# Designing a minibinder against a bacterial MmcQ/YjbR family DNA-binding protein

The target is a bacterial MmcQ/YjbR family DNA-binding protein.

Target sequence: MTLDSLRMYCLGLPGVTEDLPFDEDTLAFRIGGKIFLLTSLTETTTMNVKCDPERAIELRETWPEEVIPGYHMNKKHWNTVSLTGRLNDDFLKDQILHSYQLVKGPAGKKRTSSR

Starting minibinder: MSEEEKLAKELSERFVKELQEVVEKNADDPKVRAELMEEIKKAKAGENNEKLAKNPDMRKAFGIDDEDELYYSLMKMLERLEKELQQ

Predicted starting complex, target first:
């Protein structure tokens, strides 16, 4: 997956913004002001994405060369995923969407269903 | 801003500045450099950055409302100091 394809997919998701919060090279995509994807502008070979903890372990076990514990992120909840390896674009888009949905949040786990 | 939030911000800014100054002063002494490297590695491996990022007062003090963003910022700061010691 190229930087242009990555940006096009992320910015196509509802409410997504992009910025450079750490330096001139680290590109962040946000939903509701919260980061759901980090990548490098000059060397776009990986992305950091949030993942359900059990799924994150399963992905690392299945794709140990392409999916590793998140760089500079909480390793329980984040993976670093290769954009240039064996993982096709549809799979990579699914990881992006999963992260976006996790960070955006469900409609409150403790909201009453008293209707 | 509450007194607790103001103090937390002041302490965090002083901590970063003091750590940077200690690294700069001692970068030339191999024994001290090795000791500082070990302390930075312990800080990166520990739960301290997660605890700081989960604390709402610390997020407000750093001006970063996102827990994951603050966590990344703290790790990047430690990585920069580590690289200065490896020179």
């Amino acid at each position: 997956m190229t930087l242009d394809s990555l940006r096009m997919y992320c910015l196509g998701l509802p409410g997504v913004t992009e910025d450079l919060p750490f330096d001139e090279d680290t590109l962040a995509f946000r939903i509701g002001g919260k980061i759901f994807l980090l990548t490098s502008l000059t060397e776009t070979t990986t992305m950091n994405v949030k993942c359900d903890p059990e799924r994150a372990i399963e992905l690392r076990e299945t794709w140990p060369e392409e999916v590793i514990p998140g760089y500079h992120m909480n390793k329980k909840h984040w993976n670093t995923v290769s954009l240039t390896g064996r993982l096709n674009d549809d799979f990579l888009k699914d990881q992006i969407l999963h992260s976006y949905q996790l960070v955006k949040g469900p409609a409150g786990k403790k909201r009453t269903s008293s209707r | 801003m509450s007194e607790e939030e103001k103090l937390a911000k002041e302490l965090s800014e002083r901590f970063v500045k003091e750590l940077q100054e200690v690294v700069e002063k001692n970068a030339d002494d191999p024994k001290v450099r090795a000791e500082l490297m070990e302390e930075i590695k312990k800080a990166k491996a520990g739960e301290n950055n997660e605890k700081l990022a989960k604390n709402p007062d610390m997020r407000k003090a750093f001006g970063i409302d996102d827990e994951d963003e603050l966590y990344y910022s703290l790790m990047k700061m430690l990585e920069r100091l580590e690289k200065e010691l490896q020179q």

Every structure and binding outcome here comes from computation, not from experiment.

## 1. S73V and M75T

Our first mutant combines S73V and M75T, and it is predicted to bind more tightly than the starting design. Both positions lie on the binder's fifth helix. Ser73 only grazes the target's Phe22, whereas valine packs against the ring, plausibly giving it a better nonpolar partner. Thr75 rests on the target's His72, as methionine did. Nearby, the binder's Lys76 gives up its salt bridge to the target's Asp23 and leans on His72. We cannot divide the credit between the mutations, so we carry both forward. This mutant is now our template, the best design so far.

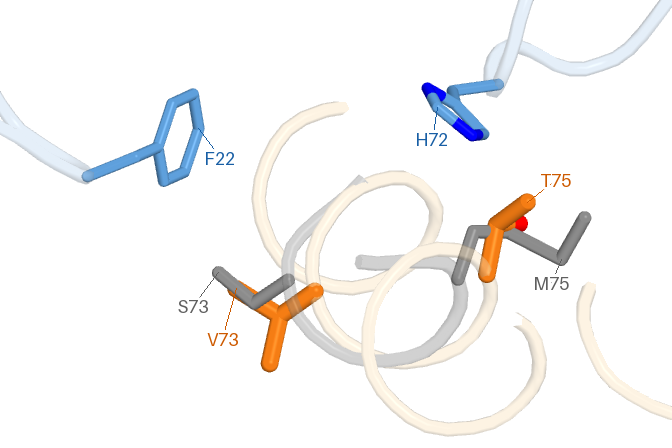
S73V and M75T beside the target's Phe22 and His72, with old side chains in gray, new ones in orange and target residues in blue. Only one of the repeated predictions is pictured each time, with dashes for its possible hydrogen bonds; the text follows the consensus of the predictions, so the two can differ.

## 2. E50S and D68L

Next come E50S and D68L, which are expected to reduce affinity sharply. In the template, Glu50 on the third helix hydrogen-bonds to the target's Asn74. Asp68, on the fifth, forms a salt bridge with the target's Lys50 and both packs against and hydrogen-bonds to its Trp78. Serine has less reach than glutamate, and leucine offers neither charge nor hydrogen bonding. The mutant cannot be placed reliably on the target, so these remain possible explanations.

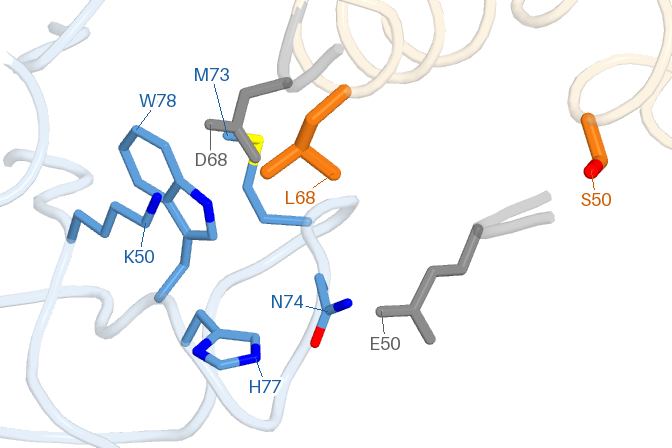
E50S and D68L with the target's Lys50, Asn74 and Trp78.

## 3. D66N, D68L and E69M

With D66N, D68L and E69M, we get a far poorer predicted binder. Asp66, in a binder loop, normally lies against the target's Lys34 and hydrogen-bonds to the backbone of Ile35. Glu69 packs on the target's Phe22 and Ile35 while pairing with Arg30. Counting Asp68, this mutant neutralizes three acids that face a positively charged patch. That is a likely cost, though the modelled complex is too uncertain to show it.

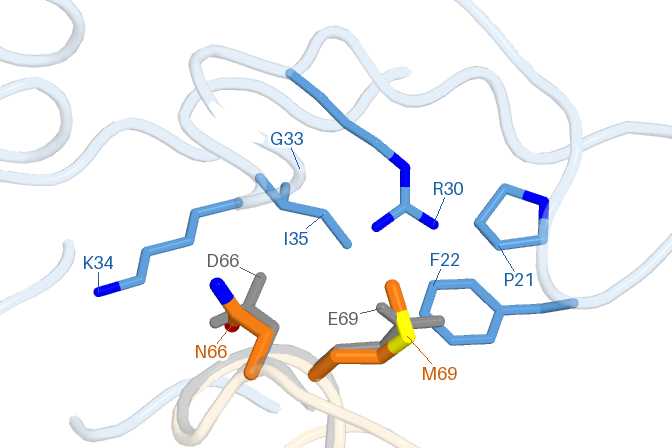
D66N and E69M, overlaid on the template's pose, near the target's Phe22, Arg30, Lys34 and Ile35.

## 4. N26H, Y71K and T75E

Together, N26H, Y71K and T75E are predicted to impair binding severely. Position 26, on the first helix, has no consistent target contact before or after. The binder's Tyr71 lies across the target's His72, Met73 and Asn74; lysine keeps the last two but loses His72. Glu75 still packs on that histidine, and the binder's Glu50 adds packing against Asn74. I suspect the missing aromatic ring, since a flexible lysine covers a surface less well, but the mutations are not separated here.

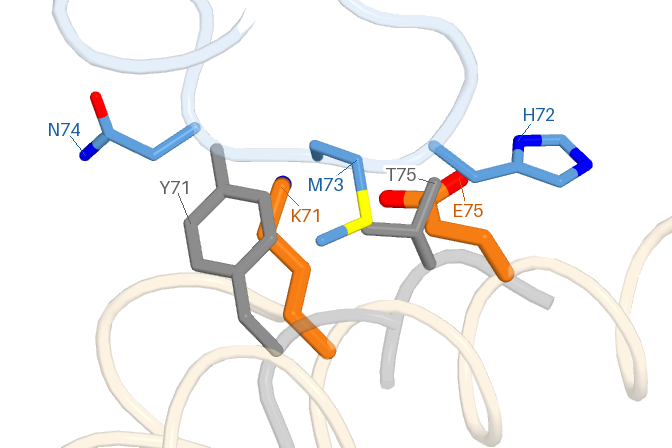
Y71K and T75E beside the target's His72, Met73 and Asn74.

## 5. D68E and E69R

The pair D68E and E69R is predicted to bind much more weakly, and no dependable pose emerges. Glutamate at 68 keeps the charge but adds a carbon, which may upset the fit to the target's Lys50 and Trp78. Arginine at 69 would put a positive charge where the template pairs with the target's Arg30. Repulsion could be enough by itself, so we cannot tell whether the longer acid is tolerated.

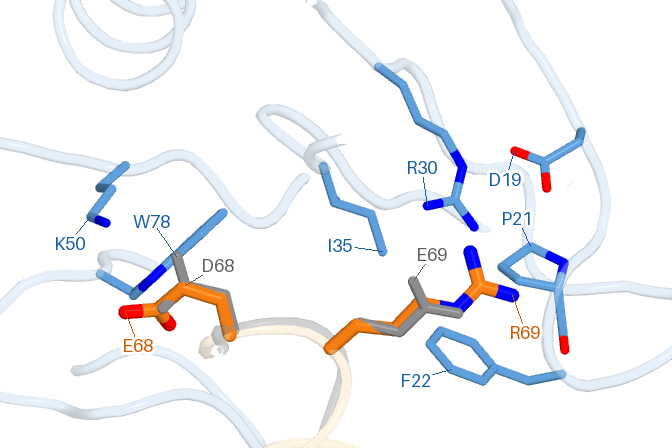
D68E and E69R, overlaid on the template's pose, with the target's Arg30, Lys50 and Trp78.

## 6. D68P, Y72F and E79R

Now consider D68P, Y72F and E79R: they are expected to reduce affinity greatly. Proline removes the acid at 68 and constrains the backbone. The binder's Tyr72 sits among the target's Phe22, Leu38, His72 and Met73, and phenylalanine keeps its ring without the hydroxyl. Arginine reverses the charge of Glu79, which hydrogen-bonds to the target's Tyr71 and His72. With the binding mode unresolved, the mild change at 72 cannot be judged apart from its drastic companions.

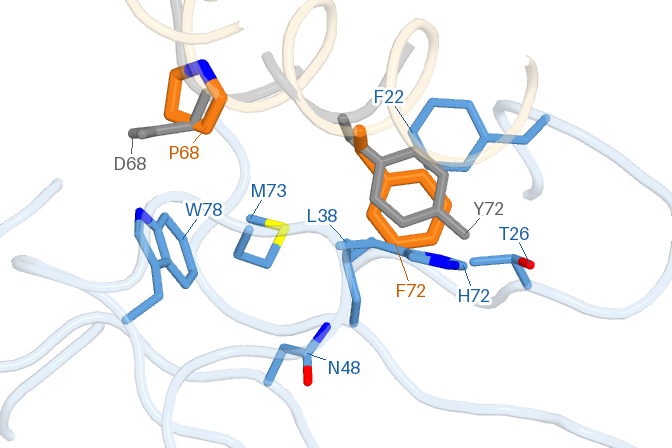
D68P and Y72F with the target's Phe22, Leu38, His72, Met73 and Trp78.

## 7. D66S and V73M

The mutant carrying D66S and V73M is a much poorer predicted binder. Ser66 loses the hydrogen bond to the target's Ile35 backbone and only brushes Lys34. Methionine at 73 still packs on the target's Phe22. Elsewhere, the binder's Tyr72 reaches Thr26 and its Lys76 regains Asp23, while its Tyr71 slips off Asn74. Those gains apparently do not compensate, and the loosened loop at 66 is a reasonable suspect.

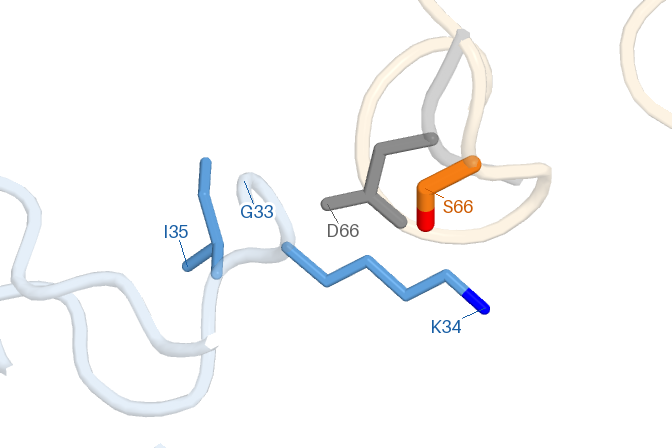
D66S beside the target's Gly33, Lys34 and Ile35.

## 8. E69I and Y71W

E69I with Y71W is predicted to impair binding heavily. Isoleucine might suit the target's Phe22 and Ile35, but it cannot replace the salt bridge to Arg30. Tryptophan stays aromatic at 71 while needing more room along the target's loop from His72 to Asn74. The prediction settles on no trustworthy arrangement, so we cannot see which matters more.

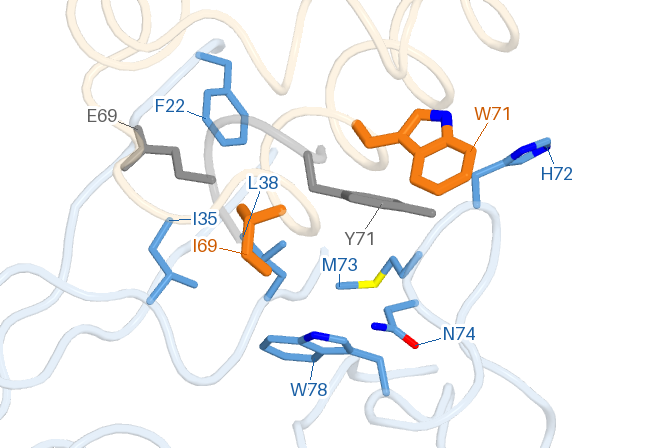
E69I and Y71W with the target's Phe22, Ile35, His72, Met73 and Asn74.

## 9. D57Y, V73E and T75E

Introducing D57Y, V73E and T75E is expected to enhance affinity. Position 57, on the fourth helix, has no lasting target contact as either residue. Glu73 packs on the target's Phe22 and Glu75 on its His72, so both keep their partners; a glutamate's methylenes can pack while its charged tip stays solvated. The binder's Lys76 leaves His72 and restores its salt bridge with Asp23. That may help, although the contacts do not fully explain the result.

T75E also appeared in mutant 4, which makes Y71K or N26H the likelier problem there. All three of the present mutations enter the new template.

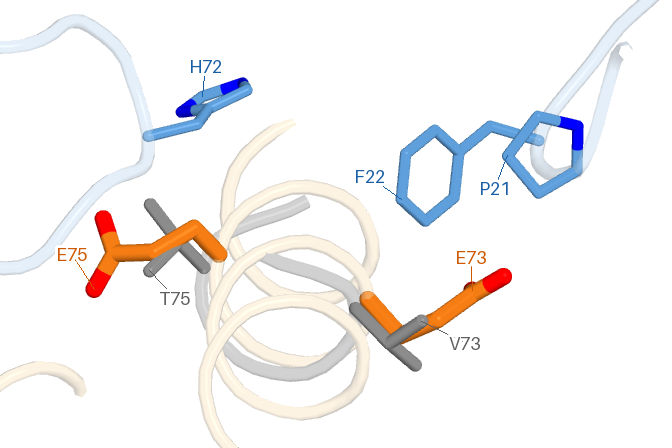
V73E and T75E beside the target's Pro21, Phe22 and His72.

## 10. Y71R, E73D and E75D

Against this new template, Y71R, E73D and E75D give a mutant predicted to bind far more weakly. Arg71 gives up tyrosine's packing and comes close to the target's Lys75, a like charge. The shorter acids keep their partners, and Asp75 even adds a hydrogen bond to the target's His72. The binder's Tyr72 picks up Thr26, but its Asp68 loses the bridge to Lys50. As in mutant 4, a positive residue in place of the ring at 71 looks unfavorable.

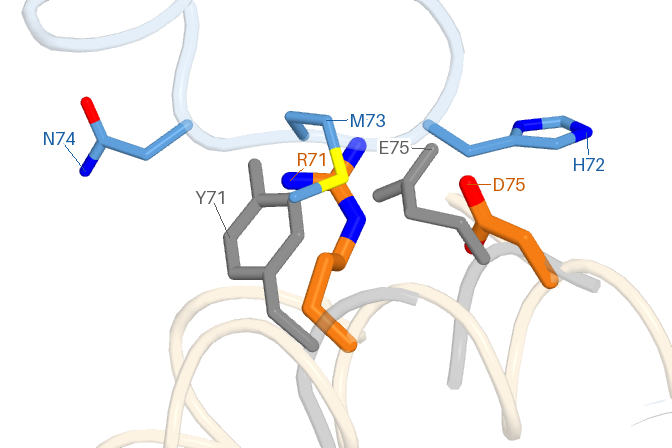
Y71R and E75D with the target's His72, Met73 and Asn74.

## 11. E69W and E75D

A large reduction in affinity is expected from E69W and E75D. Tryptophan spreads over the target's Pro21, Phe22, Arg30 and Ile35, but forms no salt bridge. Asp75 again hydrogen-bonds to the target's His72, while the binder's Lys76 trades Asp23 for His72. Broader packing apparently does not make up for the lost charge pairs, though Asp75 may share the blame.

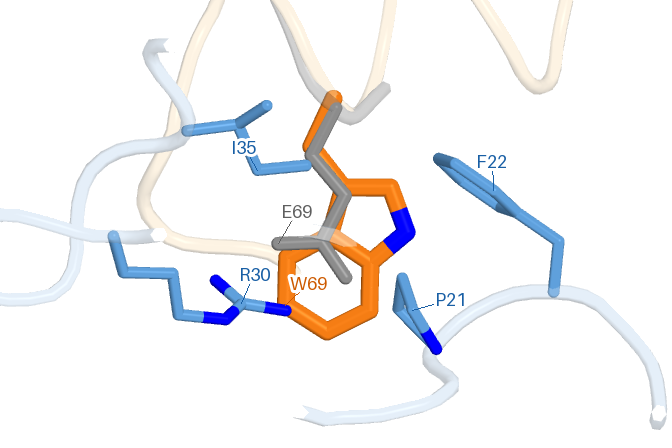
E69W against the target's Pro21, Phe22, Arg30 and Ile35.

## 12. E69T and Y71W

Pairing E69T with Y71W yields a poorer predicted binder. Threonine keeps the packing on the target's Phe22 and Ile35, and a hydrogen bond to Arg30 replaces the salt bridge. Trp71 packs on the target's Met73 and Asn74 and bonds to the Met73 backbone, but leaves His72. The binder also loses Glu50's bond to Asn74 and Glu73's contact with Phe22. The setback is milder than in mutant 8, perhaps because position 69 stays polar, although the templates differ.

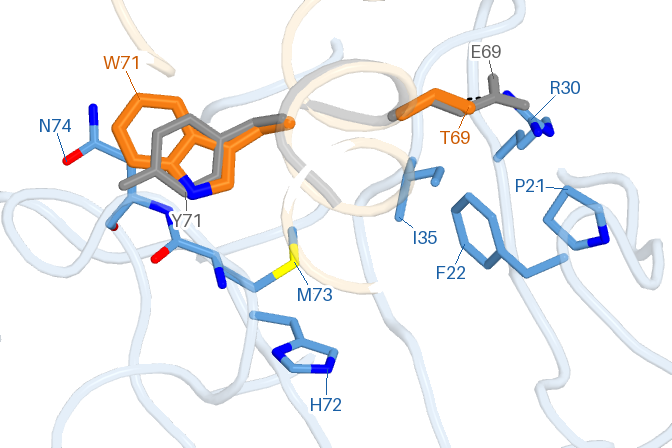
E69T and Y71W with the target's Phe22, Arg30, Ile35, Met73 and Asn74.

## 13. D68R, E69N and E75Q

D68R, E69N and E75Q are predicted to impair binding drastically, leaving the binder's placement uncertain. Arg68 would face the target's Lys50 with the same charge. The amides at 69 and 75 can still hydrogen-bond, but Asn69 cannot form an ion pair with the target's Arg30. Poor charge matching is again the natural inference.

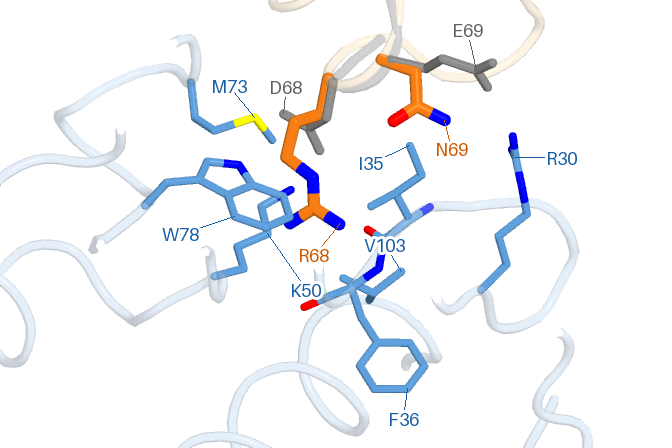
D68R and E69N, overlaid on the template's pose, near the target's Arg30, Lys50 and Trp78.

## 14. E69D, Y71R and E79A

When we combine E69D, Y71R and E79A, the design is predicted to bind much more weakly. Aspartate keeps the charge at 69 but has less length for reaching the target's Arg30. Arginine again replaces the ring at 71, and alanine cannot make Glu79's hydrogen bonds to the target's Tyr71 and His72. Any of these could contribute, and there is no convincing pose to decide among them.

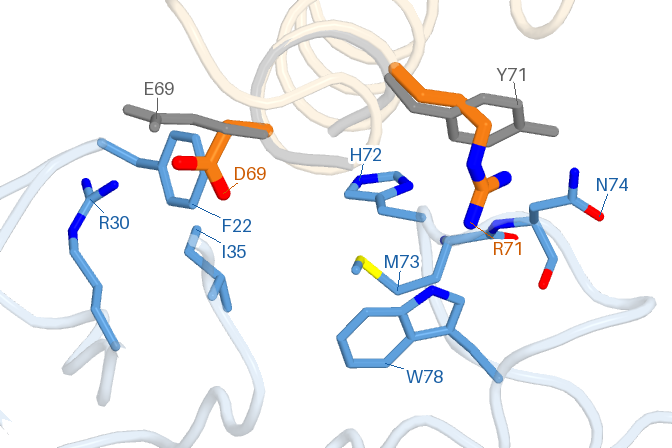
E69D and Y71R, overlaid on the template's pose, with the target's Arg30, His72, Met73 and Asn74.

## 15. D66T, Y71K and K76A

The set D66T, Y71K and K76A is expected to reduce affinity substantially. Threonine removes the acid beside the target's Lys34, and lysine replaces the aromatic at 71. Alanine deletes the Lys76 side chain, which in the template bridges to the target's Asp23; this lysine also bonds to the Phe22 backbone. The modelled complex is unreliable, perhaps because separate attachment points are disturbed at once.

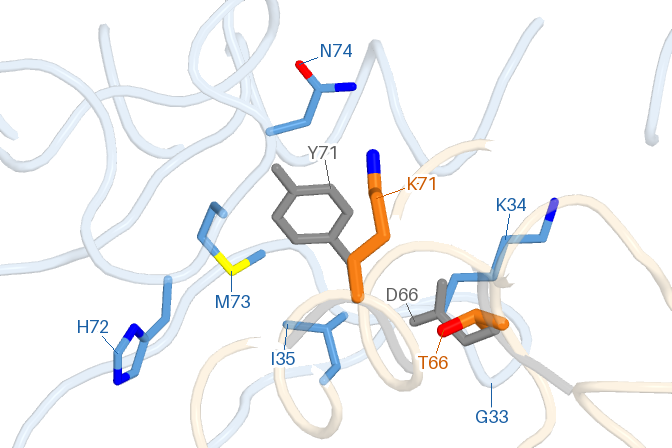
D66T and Y71K, overlaid on the template's pose, near the target's Lys34, Ile35, His72 and Asn74.

## 16. E69M, E75K and E79M

With E69M, E75K and E79M, the mutant is a far poorer predicted binder. All three new residues still pack on the target: Met69 on Phe22, Arg30 and Ile35, Lys75 on His72, and Met79 on Tyr71 and His72. What disappears is the salt bridge at 69 and the hydrogen bonds at 79. This suggests that filling the space is not enough, though the charge reversal at 75 may also cost something.

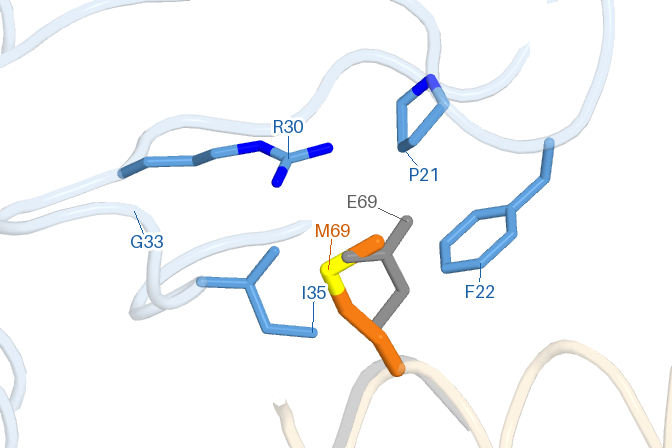
E69M against the target's Pro21, Phe22, Arg30 and Ile35.

## What the predictions favor

Our best design is mutant 9, which differs from the start by D57Y, S73E and M75E. It has a confidently modelled interface and is predicted to bind much more tightly than the starting design.

Final sequence: MSEEEKLAKELSERFVKELQEVVEKNADDPKVRAELMEEIKKAKAGENNEKLAKNPYMRKAFGIDDEDELYYELEKMLERLEKELQQ

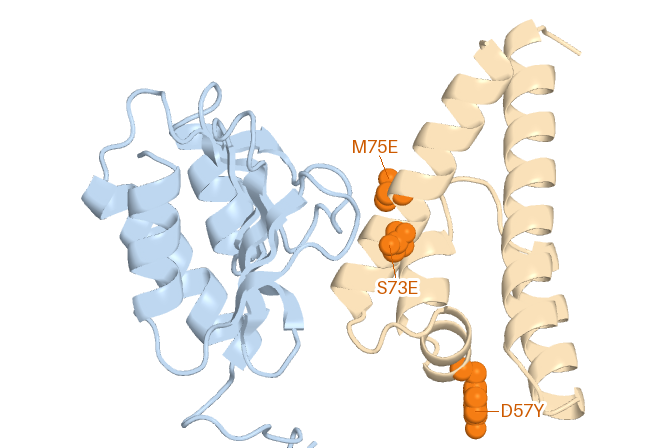
The final complex, with the target in pale blue, the binder in pale orange and side chains that differ from the start as orange spheres.

Because mutations always came in groups, we read patterns rather than individual effects. The predictions favor acids on the binder facing the target's basic patch: Asp66 at Lys34 and the Ile35 backbone, Asp68 at Lys50 and Trp78, and Glu69 at Arg30. Every mutant altering one of these is a poorer predicted binder, and no mutant altering Asp68 yields a reliable pose.

They also favor keeping the binder's aromatic core, with Tyr71 along the target's His72, Met73 and Asn74, and Tyr72 among Phe22, Leu38, His72 and Met73. Around it, the binder's Glu50 bonds to Asn74, Lys76 pairs with Asp23, and Glu79 bonds to the target's Tyr71 and His72. Binder positions 73 and 75 allow more variety, provided they pack on Phe22 and His72, and the best design has glutamate at both.

The changes to avoid, on these predictions, are positive charges at binder positions 68, 69 and 71, and swapping a paired acid for a hydrophobic side chain, even one that touches more of the target.